# Computed Binding of Minibinder Variants to a DUF1579 Domain-Containing Protein from Flavobacteriaceae

The target was the DUF1579 domain-containing protein from Flavobacteriaceae.

Target sequence: MTKTIDSRFVGKWKGSDEGKVIPGQINFWMMHRKINGTFEIIFETHYEDGTAEQFFETGNWYVIDDVFYEYRESDEQTDAYQFEFLSPQIIQFIEINSDNENLYIFKDYKLIEN

Starting binder sequence: SVVQIIIKYNPETGLYDLKLSEENEKVFEEYFGRKSGVVTKEEAIEALEAFREKVKETDDLKFAGDSLLIKGLKEAQ

Here is the predicted structure of the unmutated complex.
């Protein structure tokens, strides 16, 4: 199995769960995937009481056999996703091994850069 | 995960409690000349704008960058 760096995923991307996943909170993220197979992500959570938190993660990303993998340095866990490019600027991800009752689907929207 | 910023409104004082990562605390101290902690709404907005500028200068997402917190604070009563 050969890890590949699929250049289509490179760049800065943003997304949100739109408050549809966890009651009482809305999550946003900004992902920067680099051509060298590293990534940085900012996650921002807004709570109903007006509290908000922003936190940062780093790691590595790669593709094997059309499955997207994301290794997180903080807890040394690897998540796997099926993916589909809805356009060059919109990626839909579906978490692999999700409980059928809790299927996690999200989208990354590419930020425009010069 | 590394917490970059926690911001909490205190309705009894009308002020905001800030907790910042080391990198963002340095930016705050450079801008305001003091440590963070309790700030006004205006100070919180200025701090978030300063963090955003640091991201633009360095392309380093360890700083609290393109955040929706600024919009939310400006729209608050």
């Amino acid at each position: 199995m050969t890890k590949t760096i699929d250049s289509r995923f490179v760049g800065k991307w943003k997304g949100s769960d739109e408050g549809k996943v966890i009651p009482g909170q809305i999550n946003f993220w900004m992902m920067h995937r680099k051509i060298n197979g590293t990534f940085e992500i900012i996650f921002e959570t807004h709570y109903e009481d007006g509290t908000a938190e922003q936190f940062f993660e780093t790691g590595n990303w790669y593709v094997i056999d059309d499955v997207f993998y994301e290794y997180r340095e903080s807890d040394e866990q690897t998540d796997a996703y099926q993916f589909e490019f809805l356009s060059p600027q919109i990626i839909q991800f579906i978490e692999i091994n999700s409980d059928n009752e809790n299927l996690y689907i999200f989208k990354d929207y590419k930020l425009i850069e010069n | 995960s590394v917490v970059q910023i926690i911001i909490k409104y205190n309705p009894e004082t009308g002020l905001y409690d800030l907790k910042l990562s080391e990198e963002n605390e340095k930016v705050f101290e450079e801008y305001f000349g003091r440590k963070s902690g309790v700030v006004t709404k205006e100070e919180a907005i200025e701090a978030l704008e300063a963090f955003r500028e640091k991201v633009k200068e360095t392309d380093d997402l360890k700083f609290a960058g393109d955040s929706l917190l600024i919009k939310g604070l400006k729209e608050a009563q």

All structures and all changes in binding reported here were computed; none was measured.

## 1. I to F at position 5, D to K at position 66

The reference was the starting design. Its I5, in the first strand, paired backbone to backbone with the target's Q54 and also lay against that residue. Its D66, in the third helix, sat against the target's M30. With both edits, the complex was predicted to form less readily, and the reference was kept. Neither new side chain was placed reliably by the model, so the contacts did not explain the loss or divide it between the two edits.

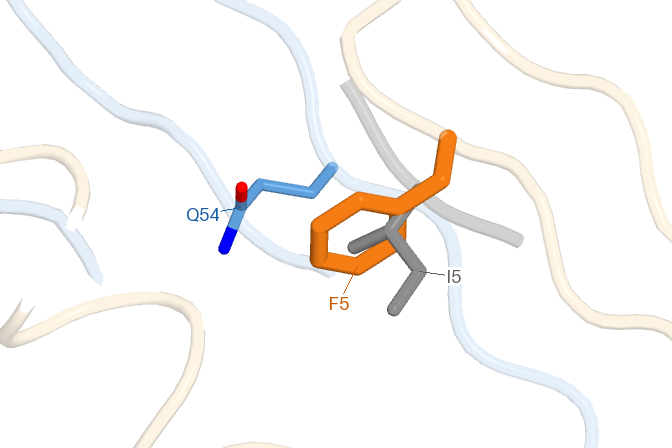
Close-up of I to F at position 5, with the old side chain in gray, the new one in orange and the target's Q54 in blue. These views use one predicted model apiece and draw its polar contacts as dashes; some don't hold up in repeat predictions, and the text doesn't count them.

## 2. I to M at position 5, D to E at position 59, L to F at position 69

In the reference, I5 held its strand pairing with the target's Q54, D59 formed a salt bridge with the target's K12, and L69 packed against the target's E44 and H46. Binding-wise, the triple variant was predicted to be impaired, and the reference did not change. No dependable contacts were modelled for the new residues. Glutamate keeps aspartate's negative charge, so a loss of charge at position 59 could not be the reason.

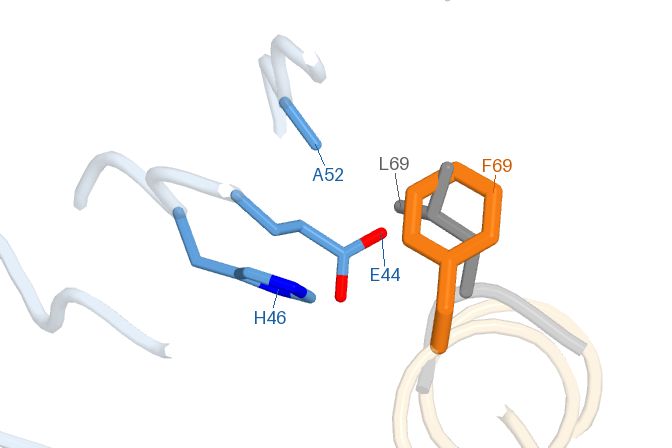
Close-up of L to F at position 69, laid onto the earlier design's pose, with the target's E44, H46 and A52.

## 3. L to N at position 68

L68, in the third helix, packed on the target's F28, and its backbone hydrogen-bonded to the target's E44. The binder carrying this edit was predicted to outperform the reference, and it became the new reference. N68 still packed on F28, while the backbone hydrogen bond to E44 was no longer seen. The listed contacts therefore did not account for the gain; they showed only that a polar, uncharged side chain could occupy this place beside F28.

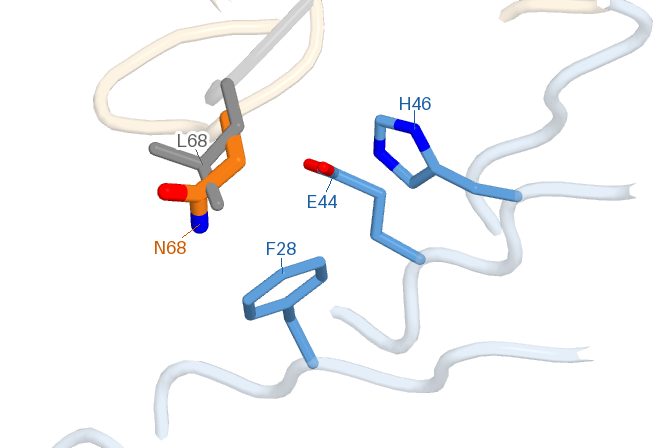
Close-up of L to N at position 68, with the target's F28, E44 and H46.

## 4. I to V at position 5, K to E at position 8, D to P at position 59

I5 again paired with the target's Q54, K8 made only marginal contact with the target's T51, and D59 held its salt bridge with the target's K12. With these edits, the complex was predicted to form far less readily, and the reference stayed in place. None of the three new residues had a trustworthy modelled position. Proline has no charge to offer K12, which may have contributed, but the edits could not be separated.

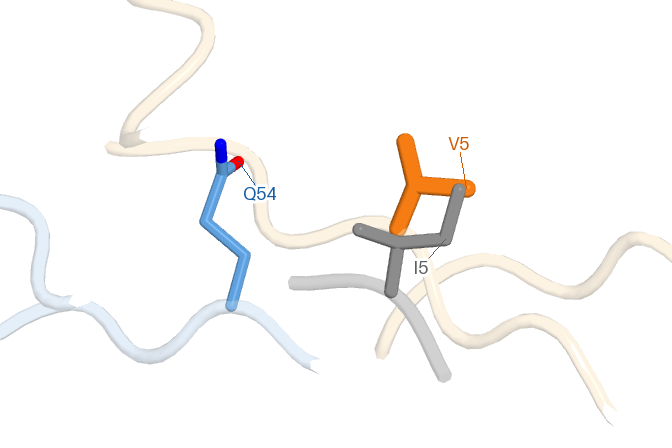
Close-up of I to V at position 5, laid onto the earlier design's pose, with the target's Q54.

## 5. N to R at position 68

The edit replaced N68, the asparagine introduced in trial 3, which packed on the target's F28. Binding-wise, the variant was predicted to be severely impaired, and asparagine was retained. R68 could not be placed with confidence. A plausible inference is that a full charge was poorly suited to a position resting against the hydrophobic ring of F28.

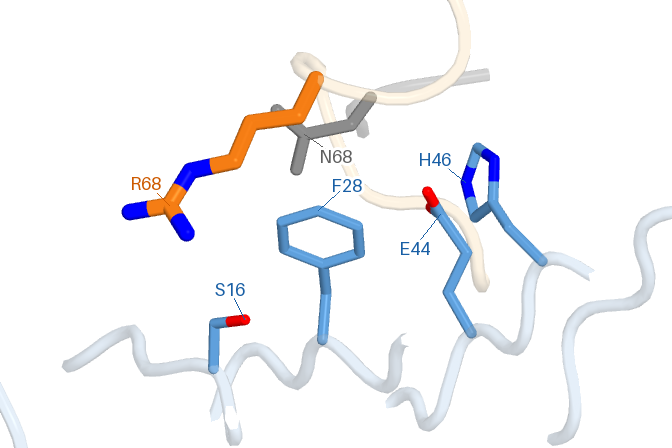
Close-up of N to R at position 68, laid onto the earlier design's pose, with the target's S16, F28, E44 and H46.

## 6. S to G at position 67, L to K at position 69

In the reference, S67 hydrogen-bonded to the target's E44, and the neighboring L69 packed on the target's E44 and Q54. The binder carrying both edits was predicted to underperform the reference by a wide margin, and neither was carried forward. The model gave no reliable contacts for either residue. Glycine has no side chain with which to replace serine's hydrogen bond, a possible part of the cost, though the share due to lysine remained unknown.

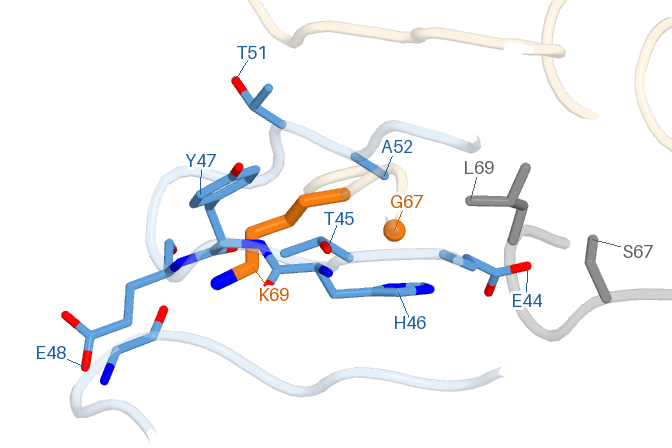
Close-up of L to K at position 69 and S to G at position 67, laid onto the earlier design's pose, with the target's G24, E44, T45, H46, Y47, E48, T51 and A52.

## 7. S to L at position 1, I to S at position 5, N to D at position 68

S1 lay against the target's F55 and E57, with a backbone hydrogen bond to E57. I5 kept its pairing with the target's Q54, and N68 packed on the target's F28. With all three edits, the complex was predicted to form far less readily, so the reference was unchanged. Again, no new contact could be trusted. Aspartate would have put a charge beside F28, a likely disadvantage, but the trial did not isolate it.

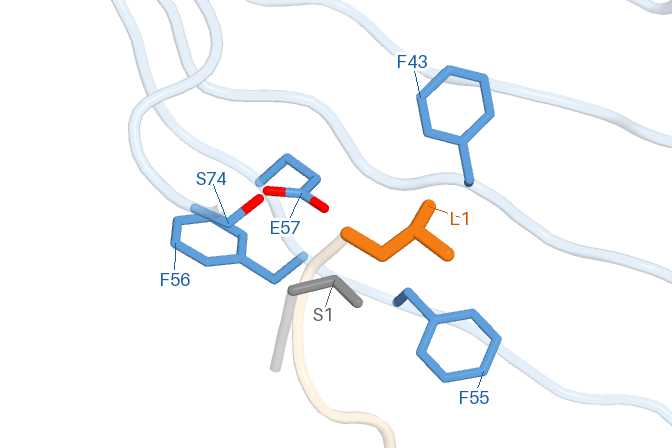
Close-up of S to L at position 1, laid onto the earlier design's pose, with the target's F43, F55, F56, E57 and S74.

## 8. L to H at position 69

L69 packed on the target's E44 and Q54. Binding-wise, the variant was predicted to be severely impaired, and leucine was kept. This was a single edit, so the loss belonged to it. H69 had no confidently modelled contacts; histidine is more polar than leucine, which may have weakened the packing at this point in the helix.

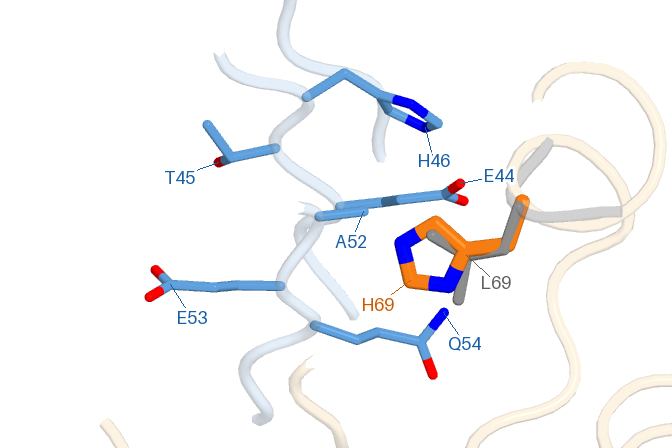
Close-up of L to H at position 69, with the target's E44, T45, H46, A52, E53 and Q54.

## 9. Q to L at position 4, N to Y at position 24, G to S at position 65

Q4, in the first strand, packed on the target's I42, Q54, F55 and F56 and paired backbone to backbone with Q54. N24, in the first helix, had no steady target contact, and G65, in the third, only grazed Q54. The binder carrying the three edits was predicted to outperform the reference by a large margin, and it became the new reference.

L4 kept every contact of Q4, Y24 lightly met Q54, and S65 had no steady contact. Elsewhere, the binder's Y9 gained packing on the target's D49 and a backbone hydrogen bond to T51, and S67 gained a hydrogen bond to Q54. D59 lost its salt bridge with K12, and L61 lost its packing on E40 and I42. Hydrophobic leucine plausibly suited I42, F55 and F56 better than glutamine did, but the gain could not be assigned to one edit.

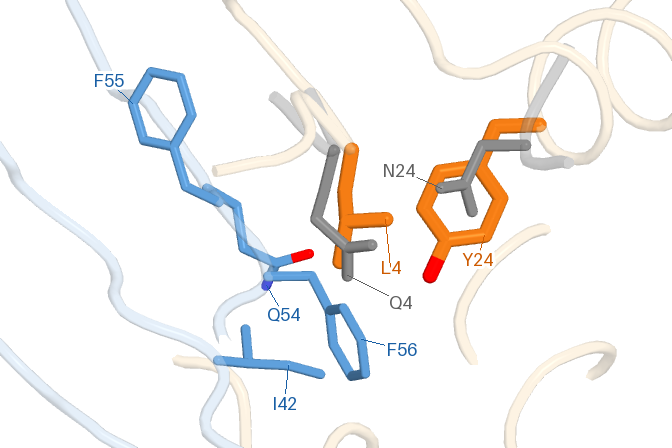
Close-up of Q to L at position 4 and N to Y at position 24, with the target's I42, Q54, F55 and F56.

## 10. L to R at position 4, L to I at position 69, L to M at position 73

L4 packed on the target's I42, Q54, F55 and F56 and paired with Q54. L69 packed on the target's E44 and Q54, with a backbone hydrogen bond to E44, and L73 just reached G50. With these edits, the complex was predicted to form far less readily, and the reference was retained.

R4 kept the pairing but lost F55. I69 lost its hydrogen bond and packed on E44 and H46, while M73 still only skimmed G50. S67 lost its hydrogen bonds to E44 and Q54. A charged arginine among hydrophobic target residues was a likely burden, though not an isolated one.

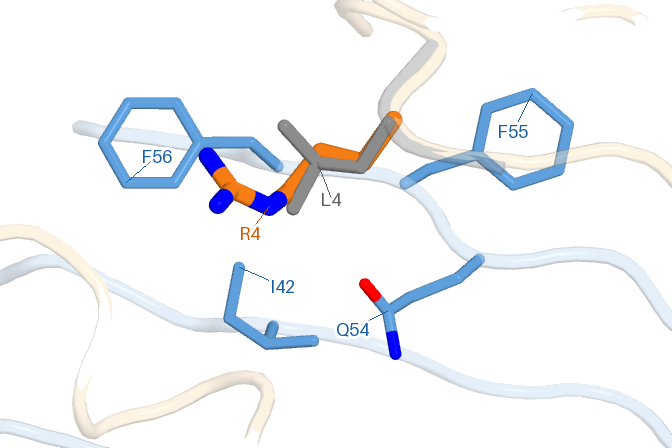
Close-up of L to R at position 4, with the target's I42, Q54, F55 and F56.

## 11. V to T at position 38, A to E at position 64

V38, in a loop, had no steady target contact, and A64, in the third helix, touched the target's M30 and I42 only lightly. Binding-wise, the double variant was predicted to be improved, and it became the new reference. T38 still had no steady contact. E64 packed on the target's K14 and M30 and formed a salt bridge with K14.

The binder's D60 also gained a salt bridge with K12, and Y16 gained packing on G50, while S67 lost its hydrogen bonds to E44 and Q54 and N68 lost its backbone hydrogen bond to E44. The opposite charges of E64 and K14 offered a reasonable explanation, but the two edits were not tested apart.

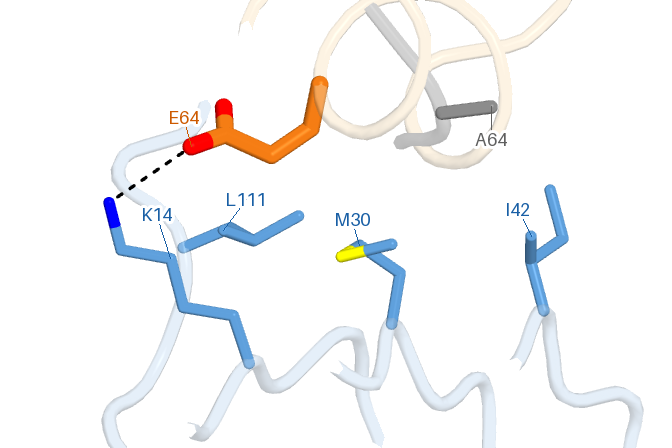
Close-up of A to E at position 64, with the target's K14, M30, I42 and L111.

## 12. L to E at position 4

L4 still packed on the target's I42, Q54, F55 and F56 and paired with Q54. The binder carrying this edit was predicted to underperform the reference by a wide margin, and leucine was kept. E4 had no steady target contact, and the modelled pose shifted. V3 lost its packing on F55, as did D60 on K12 and E64 on K14. The likely reason was that a negative charge fitted poorly among I42, F55 and F56.

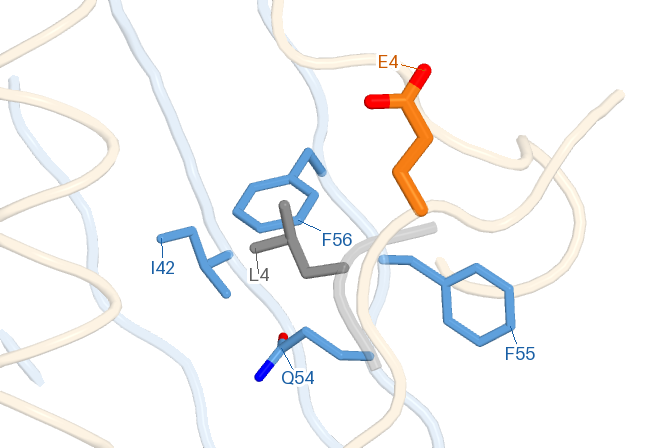
Close-up of L to E at position 4, with the target's I42, Q54, F55 and F56.

## 13. L to N at position 4, Y to H at position 9, E to S at position 64

L4 held the same contacts as before, Y9 packed on the target's D49 with a backbone hydrogen bond to T51, and E64 met the target's K14 and M30. With the three edits, the complex was predicted to form less readily, and the reference remained.

N4 kept the pairing with Q54 and added a hydrogen bond to it, but lost I42, F55 and F56. H9 kept Y9's contacts and hydrogen-bonded to the backbone of D49. S64 retained only M30. Lost hydrophobic packing at position 4 and lost charge pairing at position 64 could both have contributed.

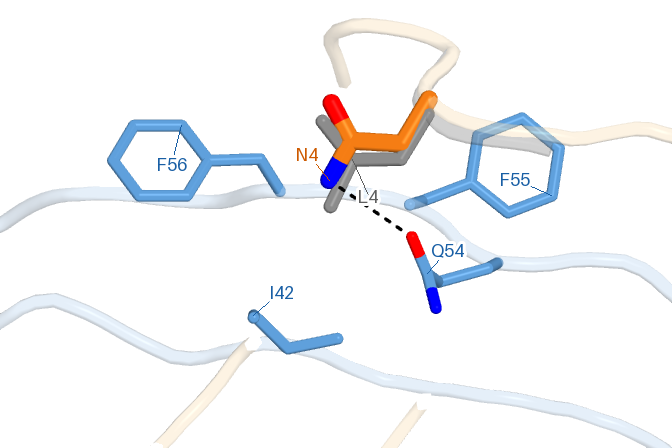
Close-up of L to N at position 4, with the target's I42, Q54, F55 and F56.

## 14. N to W at position 68

N68 packed on the target's F28. Binding-wise, the variant was predicted to be essentially unchanged, and the reference kept its asparagine. W68 packed on F28 and also on the target's K14, W29, M30 and E44. Meanwhile, Y16 lost G50, D60 lost its packing on K12, and L61 lost M31. The large aromatic ring gained contacts locally, and the losses elsewhere may have offset them.

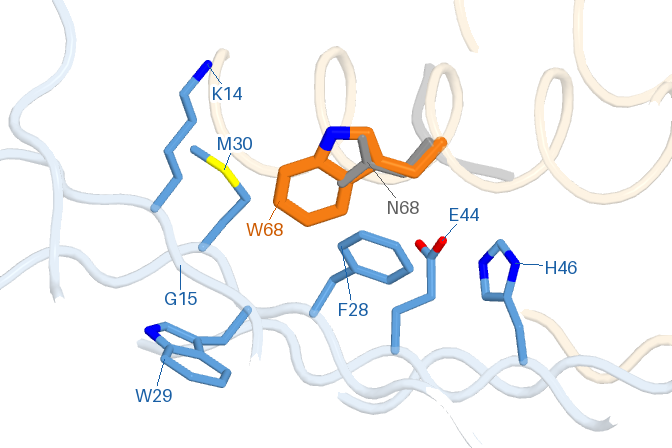
Close-up of N to W at position 68, with the target's K14, G15, F28, W29, M30, E44 and H46.

## 15. E to L at position 64

E64 packed on the target's K14 and M30 and formed a salt bridge with K14. The binder carrying this edit was predicted to underperform the reference, and glutamate was kept. L64 packed on I42 instead, and the pose shifted. S67 and the backbone of N68 regained hydrogen bonds to E44, but D60 lost its salt bridge with K12 and Y16 lost G50. Uncharged leucine could not pair with K14, the probable source of the loss.

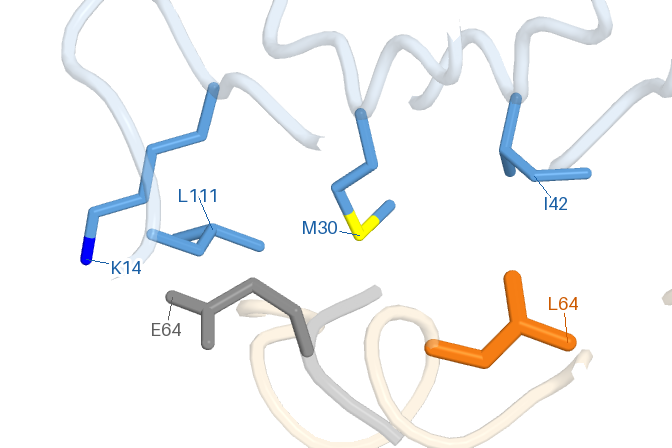
Close-up of E to L at position 64, with the target's K14, M30, I42 and L111.

## 16. Y to F at position 9, L to Y at position 61

Y9 packed on the target's D49 with a backbone hydrogen bond to T51, and L61 packed on the target's K12, M30, M31, H32 and I42. With both edits, the complex was predicted to form far less readily, and the reference was unchanged. F9 kept both of Y9's contacts. Y61 gained a hydrogen bond to the backbone of M31 but lost I42; E64 lost its packing on K14, N68 on F28 and L73 on G50. The larger, more polar tyrosine was the likelier cause, though this was not isolated.

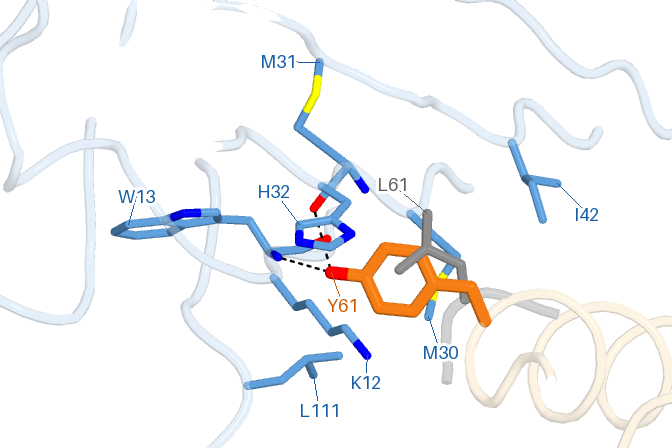
Close-up of L to Y at position 61, with the target's K12, W13, M30, M31, H32, I42 and L111.

## 17. S to V at position 65

S65 packed on the target's I42 and hydrogen-bonded to E44 and Q54. Binding-wise, the variant was predicted to be impaired, and serine was kept. V65 packed on M30, I42 and Q54, but both hydrogen bonds were gone. L61 also lost M31 and H32, and E64 lost its packing on K14. Valine's side chain cannot hydrogen-bond, which probably outweighed its added packing.

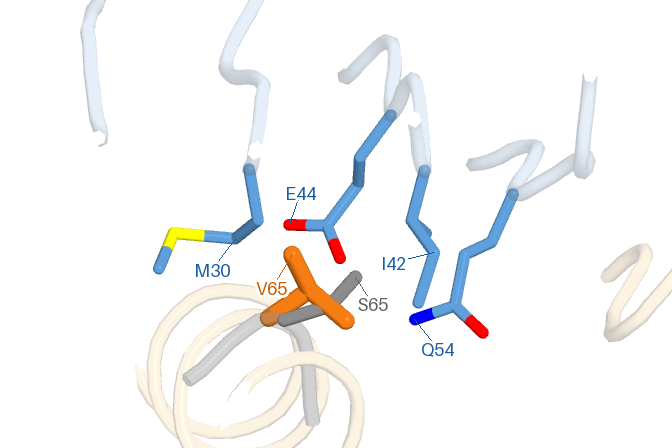
Close-up of S to V at position 65, with the target's M30, I42, E44 and Q54.

## 18. K to D at position 62

K62 packed on the target's I42. The binder carrying this edit was predicted to underperform the reference, and lysine stayed. D62 had no steady target contact, D60 lost its packing on K12, and L61 lost K12 and M31. Aspartate is shorter than lysine and lacks its long hydrocarbon portion, a likely reason that contact with I42 disappeared.

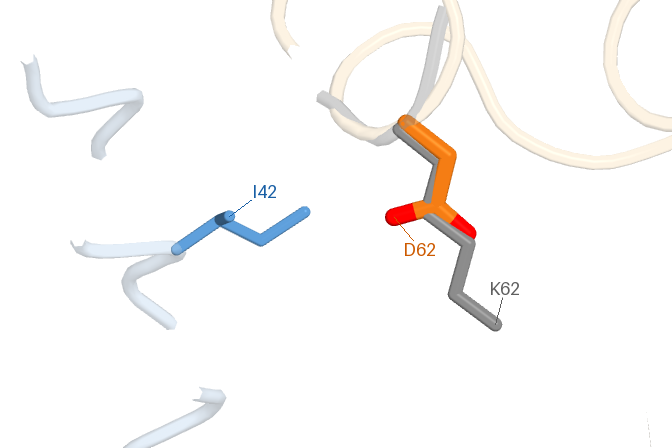
Close-up of K to D at position 62, with the target's I42.

## 19. V to P at position 3

V3, in the first strand, packed on the target's F55. With this edit, the complex was predicted to form far less readily, and the reference was kept. P3 had no reliably modelled contact. Proline is generally ill-suited to the interior of a strand, so disruption of the first strand was a plausible cause.

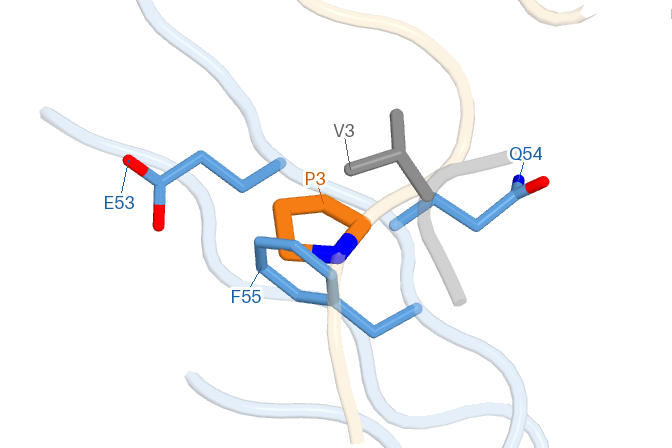
Close-up of V to P at position 3, laid onto the earlier design's pose, with the target's E53, Q54 and F55.

## Final design

The overall best was the variant from trial 11, predicted to bind far better than the starting design. It carried L4, Y24, T38, E64, S65 and N68.

Final binder sequence: SVVLIIIKYNPETGLYDLKLSEEYEKVFEEYFGRKSGTVTKEEAIEALEAFREKVKETDDLKFESDSNLIKGLKEAQ

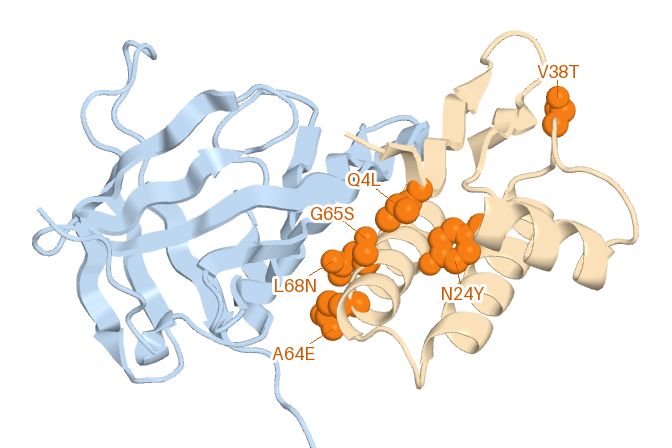
The whole final complex, with the target in pale blue, the binder in pale orange and the side chains that differ from the start as orange spheres.

## What this target wants from a binder

The predictions favored two contact surfaces: the binder's first strand, paired with the target's A52, Q54 and F56, and its third helix, lying over K12, K14, F28, M30, I42 and E44.

In the strand, position 4 favored leucine against I42, F55 and F56. Glutamate alone was strongly disfavored there, and arginine and asparagine appeared only in losing combinations. Position 3 favored valine over proline. At position 5, isoleucine was never beaten, but its replacements were always tested alongside other edits.

In the helix, position 64 favored glutamate, which can pair with K14; leucine was worse. Position 65 favored serine, with its hydrogen bonds to E44 and Q54, over valine, and position 62 favored lysine over aspartate. Position 69 favored leucine, and histidine alone was costly. Position 61 probably also needs leucine, though tyrosine was tried only with a second edit. Position 68 accepted asparagine or tryptophan against F28, but arginine was strongly disfavored, and aspartate failed in combination.

Overall, the predictions favored hydrophobic side chains facing I42, F55 and F56, and negative ones facing K12 and K14. They advised against charge at positions 4 and 68 and against proline in the first strand. The salt bridge from D59 to K12 seemed dispensable: it vanished in a much improved design, and D60 later paired with K12 instead.